Researcher: The target is a carrier domain-containing protein from Streptomycetaceae, or possibly one domain of it.

Target sequence: MSTETEFVSDALRFLQEIGADTSGVEAGTNLFDTGVLDSLGTLAFLDFLEQQMGEEIEVEALDIDSIATLHGAHQFVQGHTQA

Starting binder: SMPTLREMLFDIVSRMTDRSERKIERFVSRLAPKAEKVVEKADELSDKEIEERVKKAFREAAKEENFFDEPEKEERMERIVVKVVLIYIRMKRQ

Predicted starting complex, target first:
Amino acid sequence: MSTETEFVSDALRFLQEIGADTSGVEAGTNLFDTGVLDSLGTLAFLDFLEQQMGEEIEVEALDIDSIATLHGAHQFVQGHTQA
Amino acid sequence: SMPTLREMLFDIVSRMTDRSERKIERFVSRLAPKAEKVVEKADELSDKEIEERVKKAFREAAKEENFFDEPEKEERMERIVVKVVLIYIRMKRQ
């Protein structure tokens, strides 16, 4: 179980490792509107979330808006690890 | 416009490794033709069968080029490459 602060730190590190520009990114920053995540970056980010959850994400059923911010992504991960 | 499978694979591999561009190009030159053969047969295969064949292709290319030193990085890239190929197949089907 990860706090939001820990999750955001880990996610920012991951995003930086895949070459995203994370300057100015906070928990509420929309990752798609800002261009932090493009199509391929999103696939890598989904893998990051899957590893945090310990489960595969059903992409066809995913509401993409639910993971558009790191705050929302953290809530999404917690919802699956607490089930 | 829509990128080729090779372009998508080169892009994602480049983002996820510290290997030189030359090593990345060699790895993708092994991987892309193998993955393209899976795409050519995709209409005859389930998603699970596609996944298995892409994993096999990935592992063969990785071994041929001795591309990975760390199992965790290899496993992560393998999973993401499978996603890339599955998405590519769906894009071609419209």

How does this minibinder sit?

Modeller: It leans on its first and fourth helices. On helix 1, Asp11 and Ile12 lie against target Leu40, while Arg15 touches target Ile18 and forms a salt bridge with target Asp38. On helix 4, Arg76 meets target Phe14, Ile80 rests on target Ala44 and Asp47, and Ile87 covers target Leu43. Binder Arg79, Lys83 and Arg90 pair with target Asp47, Glu50 and Glu60, respectively. The structures, and every verdict on whether binding grows, fades or holds, are computed rather than measured.

Researcher: What does K83L do on helix 4?

Modeller: Predicted affinity falls sharply. Leucine has no charge to replace the lysine's salt bridge with target Glu50, and the mutant cannot be placed reliably on the target. The start remains the baseline, the best design so far, on which each edit is made.

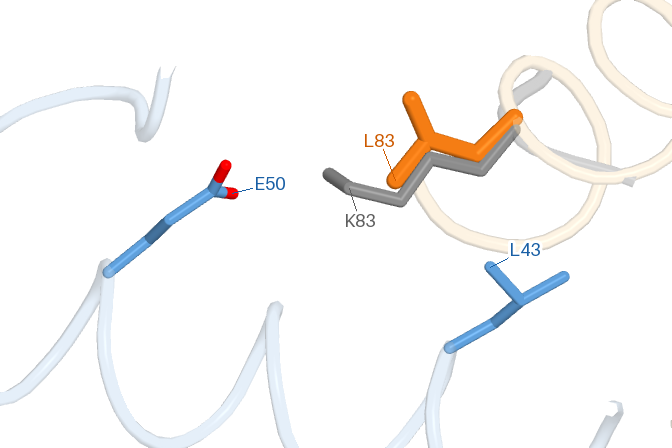
K83L laid onto the baseline pose, with the old side chain gray, the new one orange, and target Leu43 and Glu50 blue. Dashes in these pictures mark polar contacts in a single prediction; the text counts only contacts that most of the models share.

Researcher: And D47K, on binder helix 3?

Modeller: The predicted effect is positive, and this mutant becomes the baseline. Binder Asp47 has no lasting partner, whereas lysine forms a salt bridge with Glu58 in a target loop. Binder Arg90 also settles against target Glu60. Reversing the charge probably suits this acidic patch.

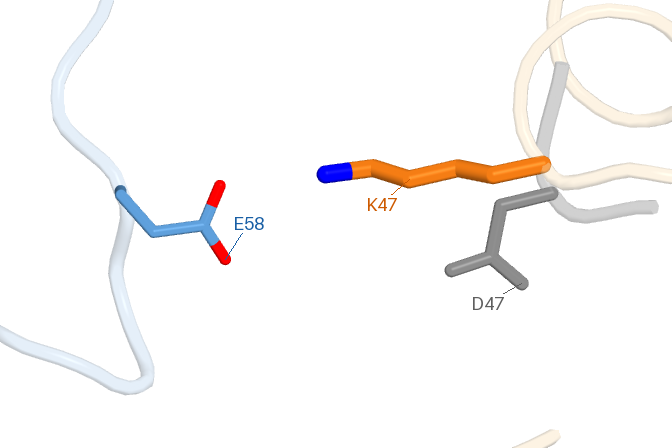
D47K with target Glu58.

Researcher: What about K83A?

Modeller: It is expected to hurt badly. Alanine offers neither the reach nor the charge to pair with target Glu50, and no dependable binding arrangement emerges.

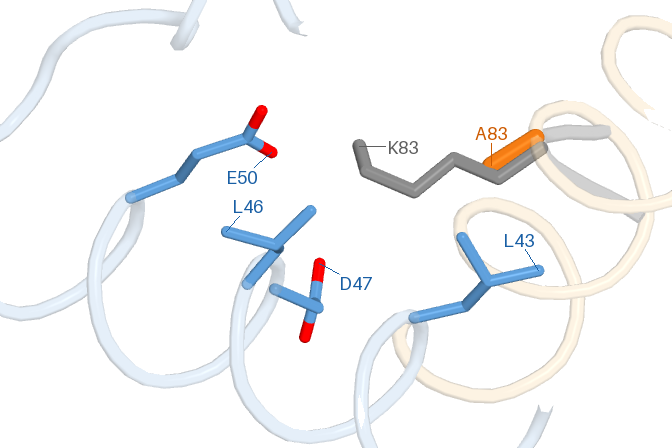
K83A laid onto the baseline pose, with target Leu43, Leu46, Asp47 and Glu50.

Researcher: How does K47Q compare?

Modeller: Predicted affinity falls, so Lys47 stays. Glutamine loses the bridge to target Glu58 and finds no stable substitute. Binder Glu51 is no longer close to the like-charged target Glu56, but any relief seems insufficient. As glutamine is also long and polar, the lysine's charge is probably what counts.

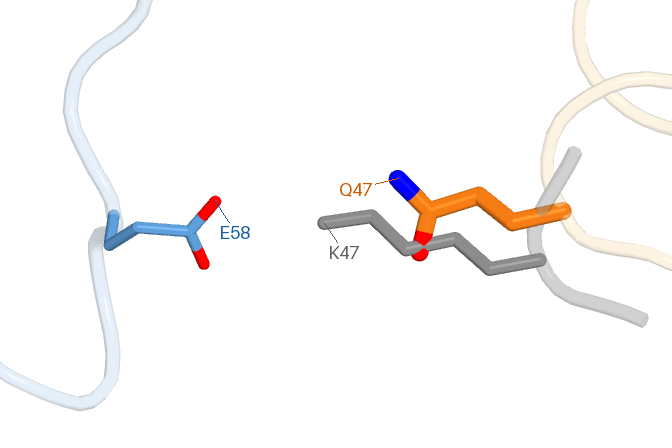
K47Q with target Glu58.

Researcher: What happens with K83H?

Modeller: It is predicted to destabilize the complex greatly, and the binder's placement becomes uncertain. Histidine is shorter than lysine and mostly uncharged at neutral pH, so it is likely a poor partner for target Glu50.

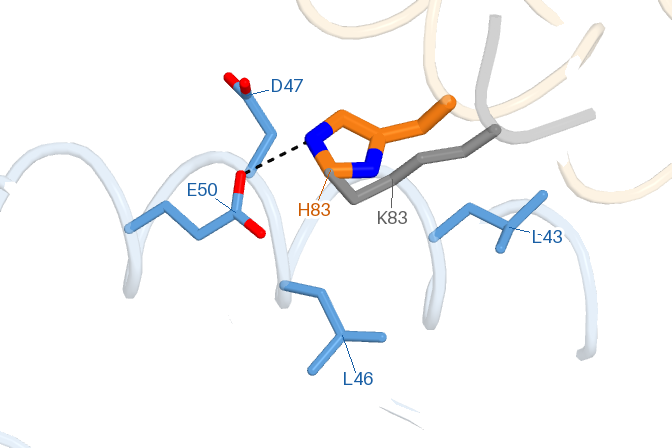
K83H with target Leu43, Leu46, Asp47 and Glu50.

Researcher: And I12V, on helix 1?

Modeller: The predicted effect is strongly negative. Ile12 nestles against target Leu40, while the valine mutant has no convincing fit. Valine is just one carbon smaller, which suggests this hydrophobic contact needs isoleucine's full reach.

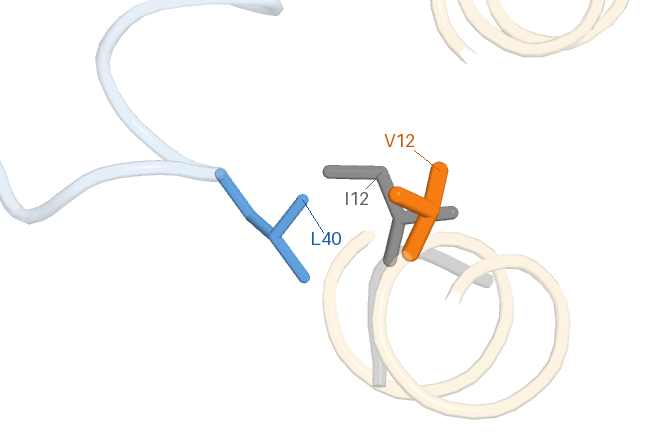
I12V with target Leu40.

Researcher: What does R15Q do on the same helix?

Modeller: Predicted affinity drops steeply. Neutral glutamine cannot reproduce the arginine's salt bridge to Asp38 in a target loop, which may be why the mutant finds no clear seat.

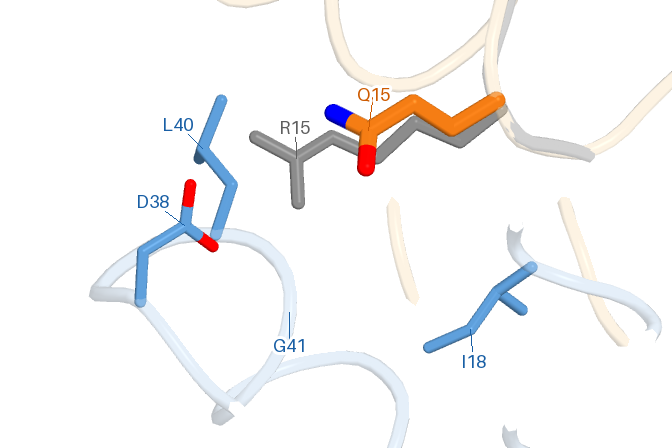
R15Q laid onto the baseline pose, with target Ile18, Asp38, Leu40 and Gly41.

Researcher: How does K83Y fare?

Modeller: It is expected to hurt severely. A bulky, neutral ring replaces the charged partner of target Glu50, and the complex is too uncertain to read contacts from. Size and a hydroxyl apparently cannot stand in for lysine.

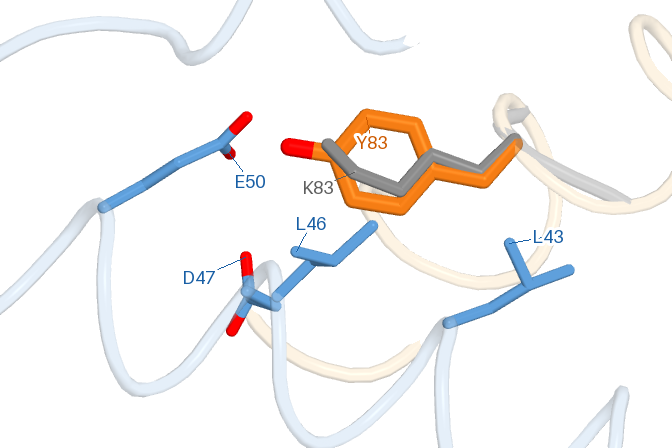
K83Y laid onto the baseline pose, with target Leu43, Leu46, Asp47 and Glu50.

Researcher: And K83R?

Modeller: Predicted affinity falls a long way. Arginine keeps the positive charge that pairs with target Glu50, yet gives no trustworthy pose. Charge alone therefore seems insufficient, and the site may also need lysine's slim chain and compact tip.

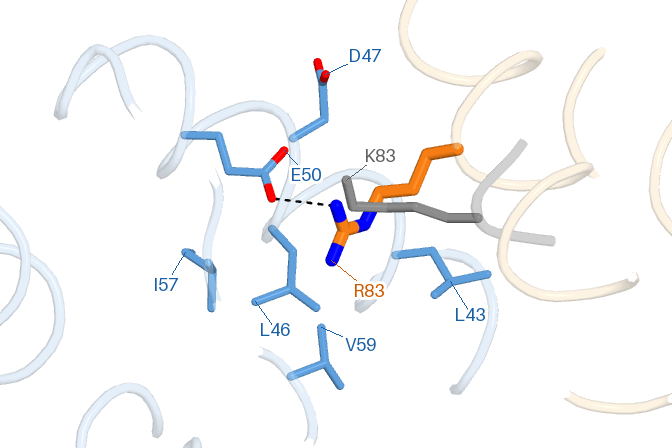
K83R with target Leu43, Leu46, Asp47, Glu50, Ile57 and Val59.

Researcher: What about I80L, on helix 4?

Modeller: The predicted effect is negative. Leucine touches target Ala44 and Asp47 just as isoleucine does. Elsewhere, binder Met16 gains contact with target Ile18, but binder Lys47 loses its bridge to target Glu58. The different branching may nudge the fit at that bridge's expense.

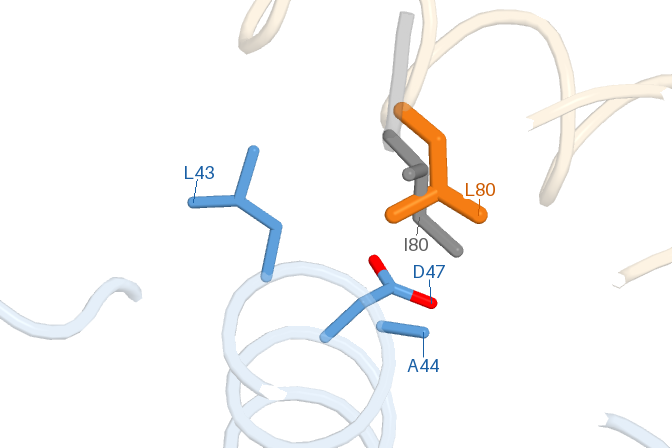
I80L with target Leu43, Ala44 and Asp47.

Researcher: What comes of M8L, on helix 1?

Modeller: It is predicted to destabilize the complex substantially. Both methionine and leucine only graze target Leu40, though binder Arg76 loses its contact with target Phe14. The local contacts do not explain so large a drop.

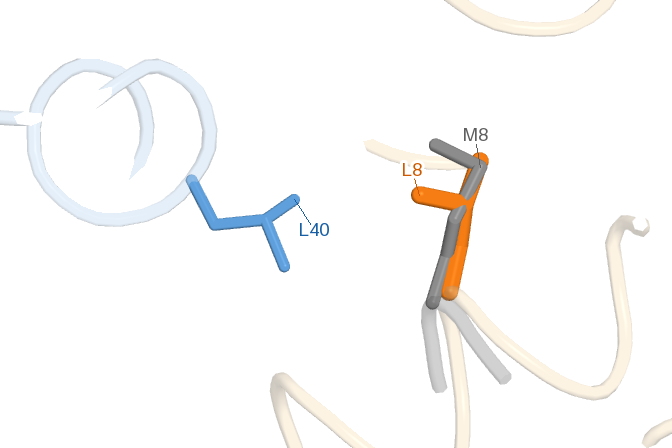
M8L with target Leu40.

Researcher: And R76H, on helix 4?

Modeller: Predicted affinity falls sharply. In the baseline, Arg76 both lies against target Phe14 and bridges to target Asp47. Histidine probably lacks the length and charge to do both jobs, and the mutant's position is unresolved.

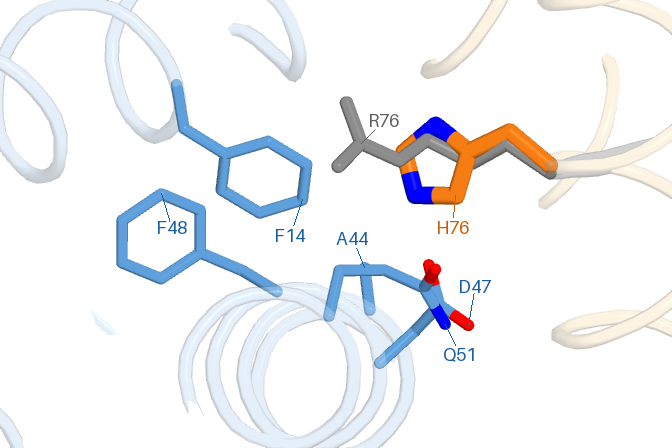
R76H laid onto the baseline pose, with target Phe14, Ala44, Asp47, Phe48 and Gln51.

Researcher: How does D11Y do on helix 1?

Modeller: It is expected to hurt a great deal. Asp11 sits against target Leu40, and with tyrosine there is no reliable docking. The large ring may not fit where the short side chain does.

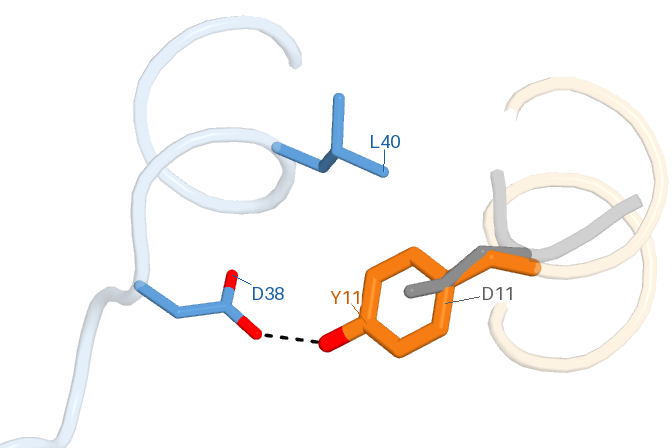
D11Y with target Asp38 and Leu40.

Researcher: What about E75A, on helix 4?

Modeller: Predicted affinity rises, and Ala75 joins Lys47 in the baseline. Neither glutamate nor alanine makes a persistent contact with the target, so the effect looks indirect. Binder Arg15 and Met16 gain contact with target Ile18, and binder Glu51 is no longer near target Glu56. Shedding a negative charge may also ease the approach to an acidic target.

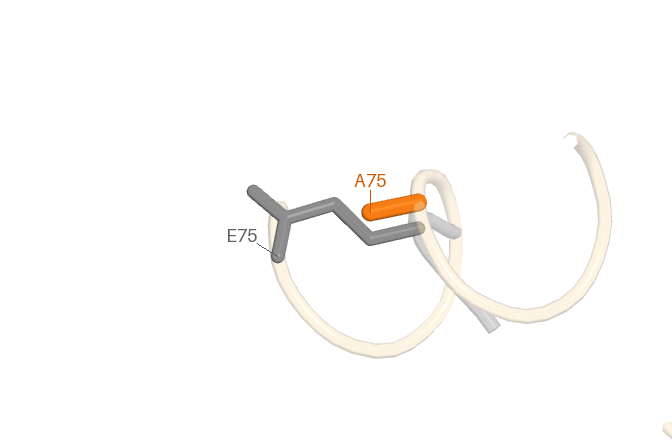
E75A, with no target residue near enough to draw.

Researcher: What does M8L do on this baseline?

Modeller: The predicted effect is again strongly negative. Leucine now sits firmly against target Leu40, which methionine only brushes, but binder Arg15 loses touch with target Ile18. Both M8L mutants give up a contact elsewhere, so methionine's flexibility may help the wider interface settle.

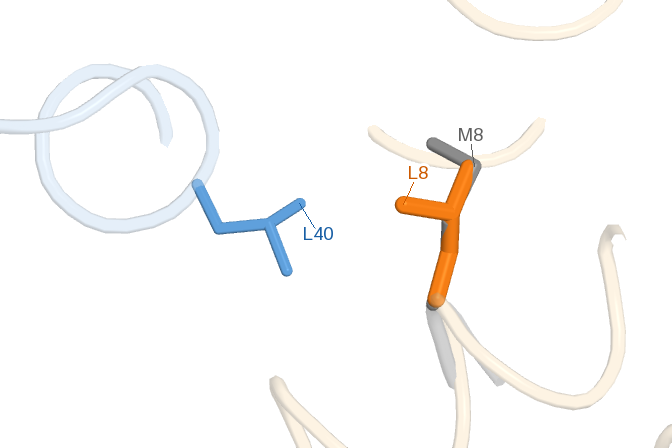
M8L with target Leu40.

Researcher: And R15Y?

Modeller: Predicted affinity drops heavily. Tyrosine lies against target Leu40 and Gly41, and binder Met16 reaches target Ala44, but the arginine's contact with target Ile18 and bridge to target Asp38 are gone. As with glutamine, the missing charge is a likely cause, and new packing does not repay it.

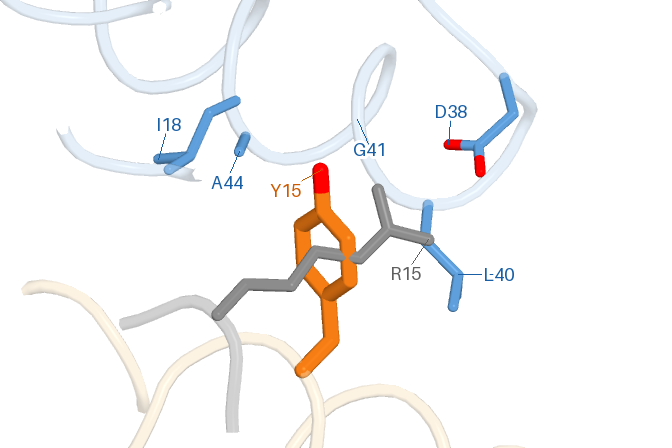
R15Y with target Ile18, Asp38, Leu40, Gly41 and Ala44.

Researcher: How does I87E fare on helix 4?

Modeller: It is predicted to stabilize the complex and is carried into the baseline. Glutamate keeps the isoleucine's contact with target Leu43, and binder Met16 gains one with target Phe14. Glutamate's carbon stem may supply the packing while its tip stays in water, but the contacts do not clearly explain the gain.

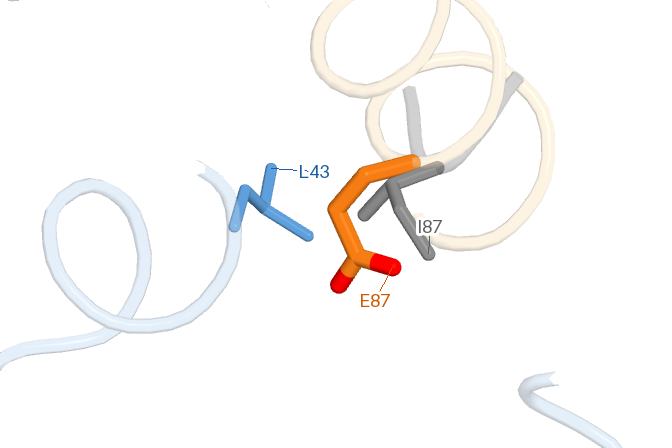
I87E with target Leu43.

Researcher: What happens with I12K?

Modeller: Predicted affinity falls steeply. Lysine still touches target Leu40, but the binder shifts. Its Met8 and Asp11 leave that leucine as Arg15 and Met16 move onto it. Arg15 also loses target Ile18, and binder Glu51 comes near target Glu56 again. Together with valine's result, this suggests position 12 needs both hydrophobic character and enough bulk.

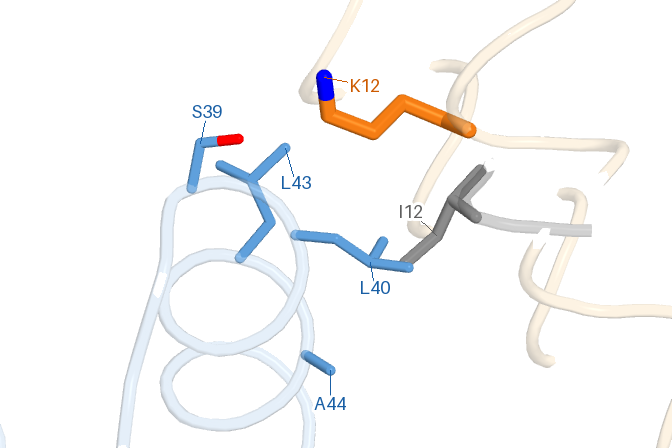
I12K with target Ser39, Leu40, Leu43 and Ala44.

Researcher: Which design ranks highest overall?

Modeller: The one carrying D47K, E75A and I87E, whose predicted binding is far better than the start's and whose interface is modelled with confidence.

Its sequence: SMPTLREMLFDIVSRMTDRSERKIERFVSRLAPKAEKVVEKADELSKKEIEERVKKAFREAAKEENFFDEPEKEARMERIVVKVVLEYIRMKRQ

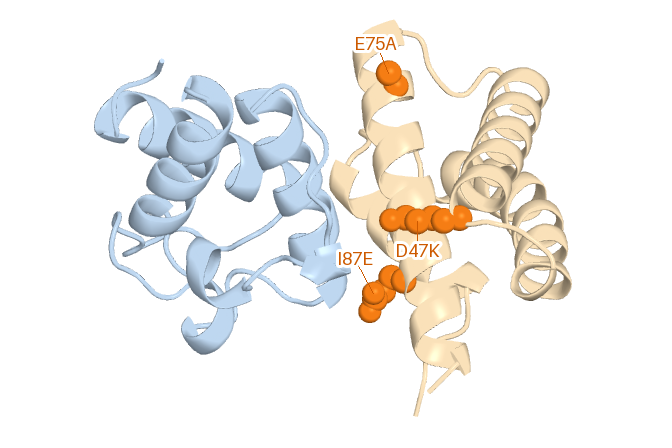
The whole final complex, with the target pale blue, the binder pale orange, and the side chains changed by D47K, E75A and I87E as orange spheres.

Researcher: So what does this target want from a binder?

Modeller: The predictions favor close packing on its hydrophobic patch, with positive charges reaching the acidic residues around it. Binder Met8, Asp11, Ile12 and Val84 surround target Leu40, and binder Met16 covers target Phe14 and Ile18. The preferred side chains are flexible methionine at binder position 8, short aspartate at 11, and isoleucine at 12 and 80.

Among the charges, binder Arg15 pairs with target Asp38, binder Lys47 with target Glu58 and Glu60, and binder Arg76 and Arg79 with target Asp47. Binder Lys83 lies along target Leu43 and Asp47 to reach target Glu50, and none of the replacements tried, even arginine, comes close.

The predictions also favor dropping the acids at binder positions 47 and 75, although glutamate outranks isoleucine at 87, so charge has to be judged site by site. They argue against removing the salt bridges, putting a large ring at 11 or a lysine at 12, and assuming that a similar side chain is a safe swap.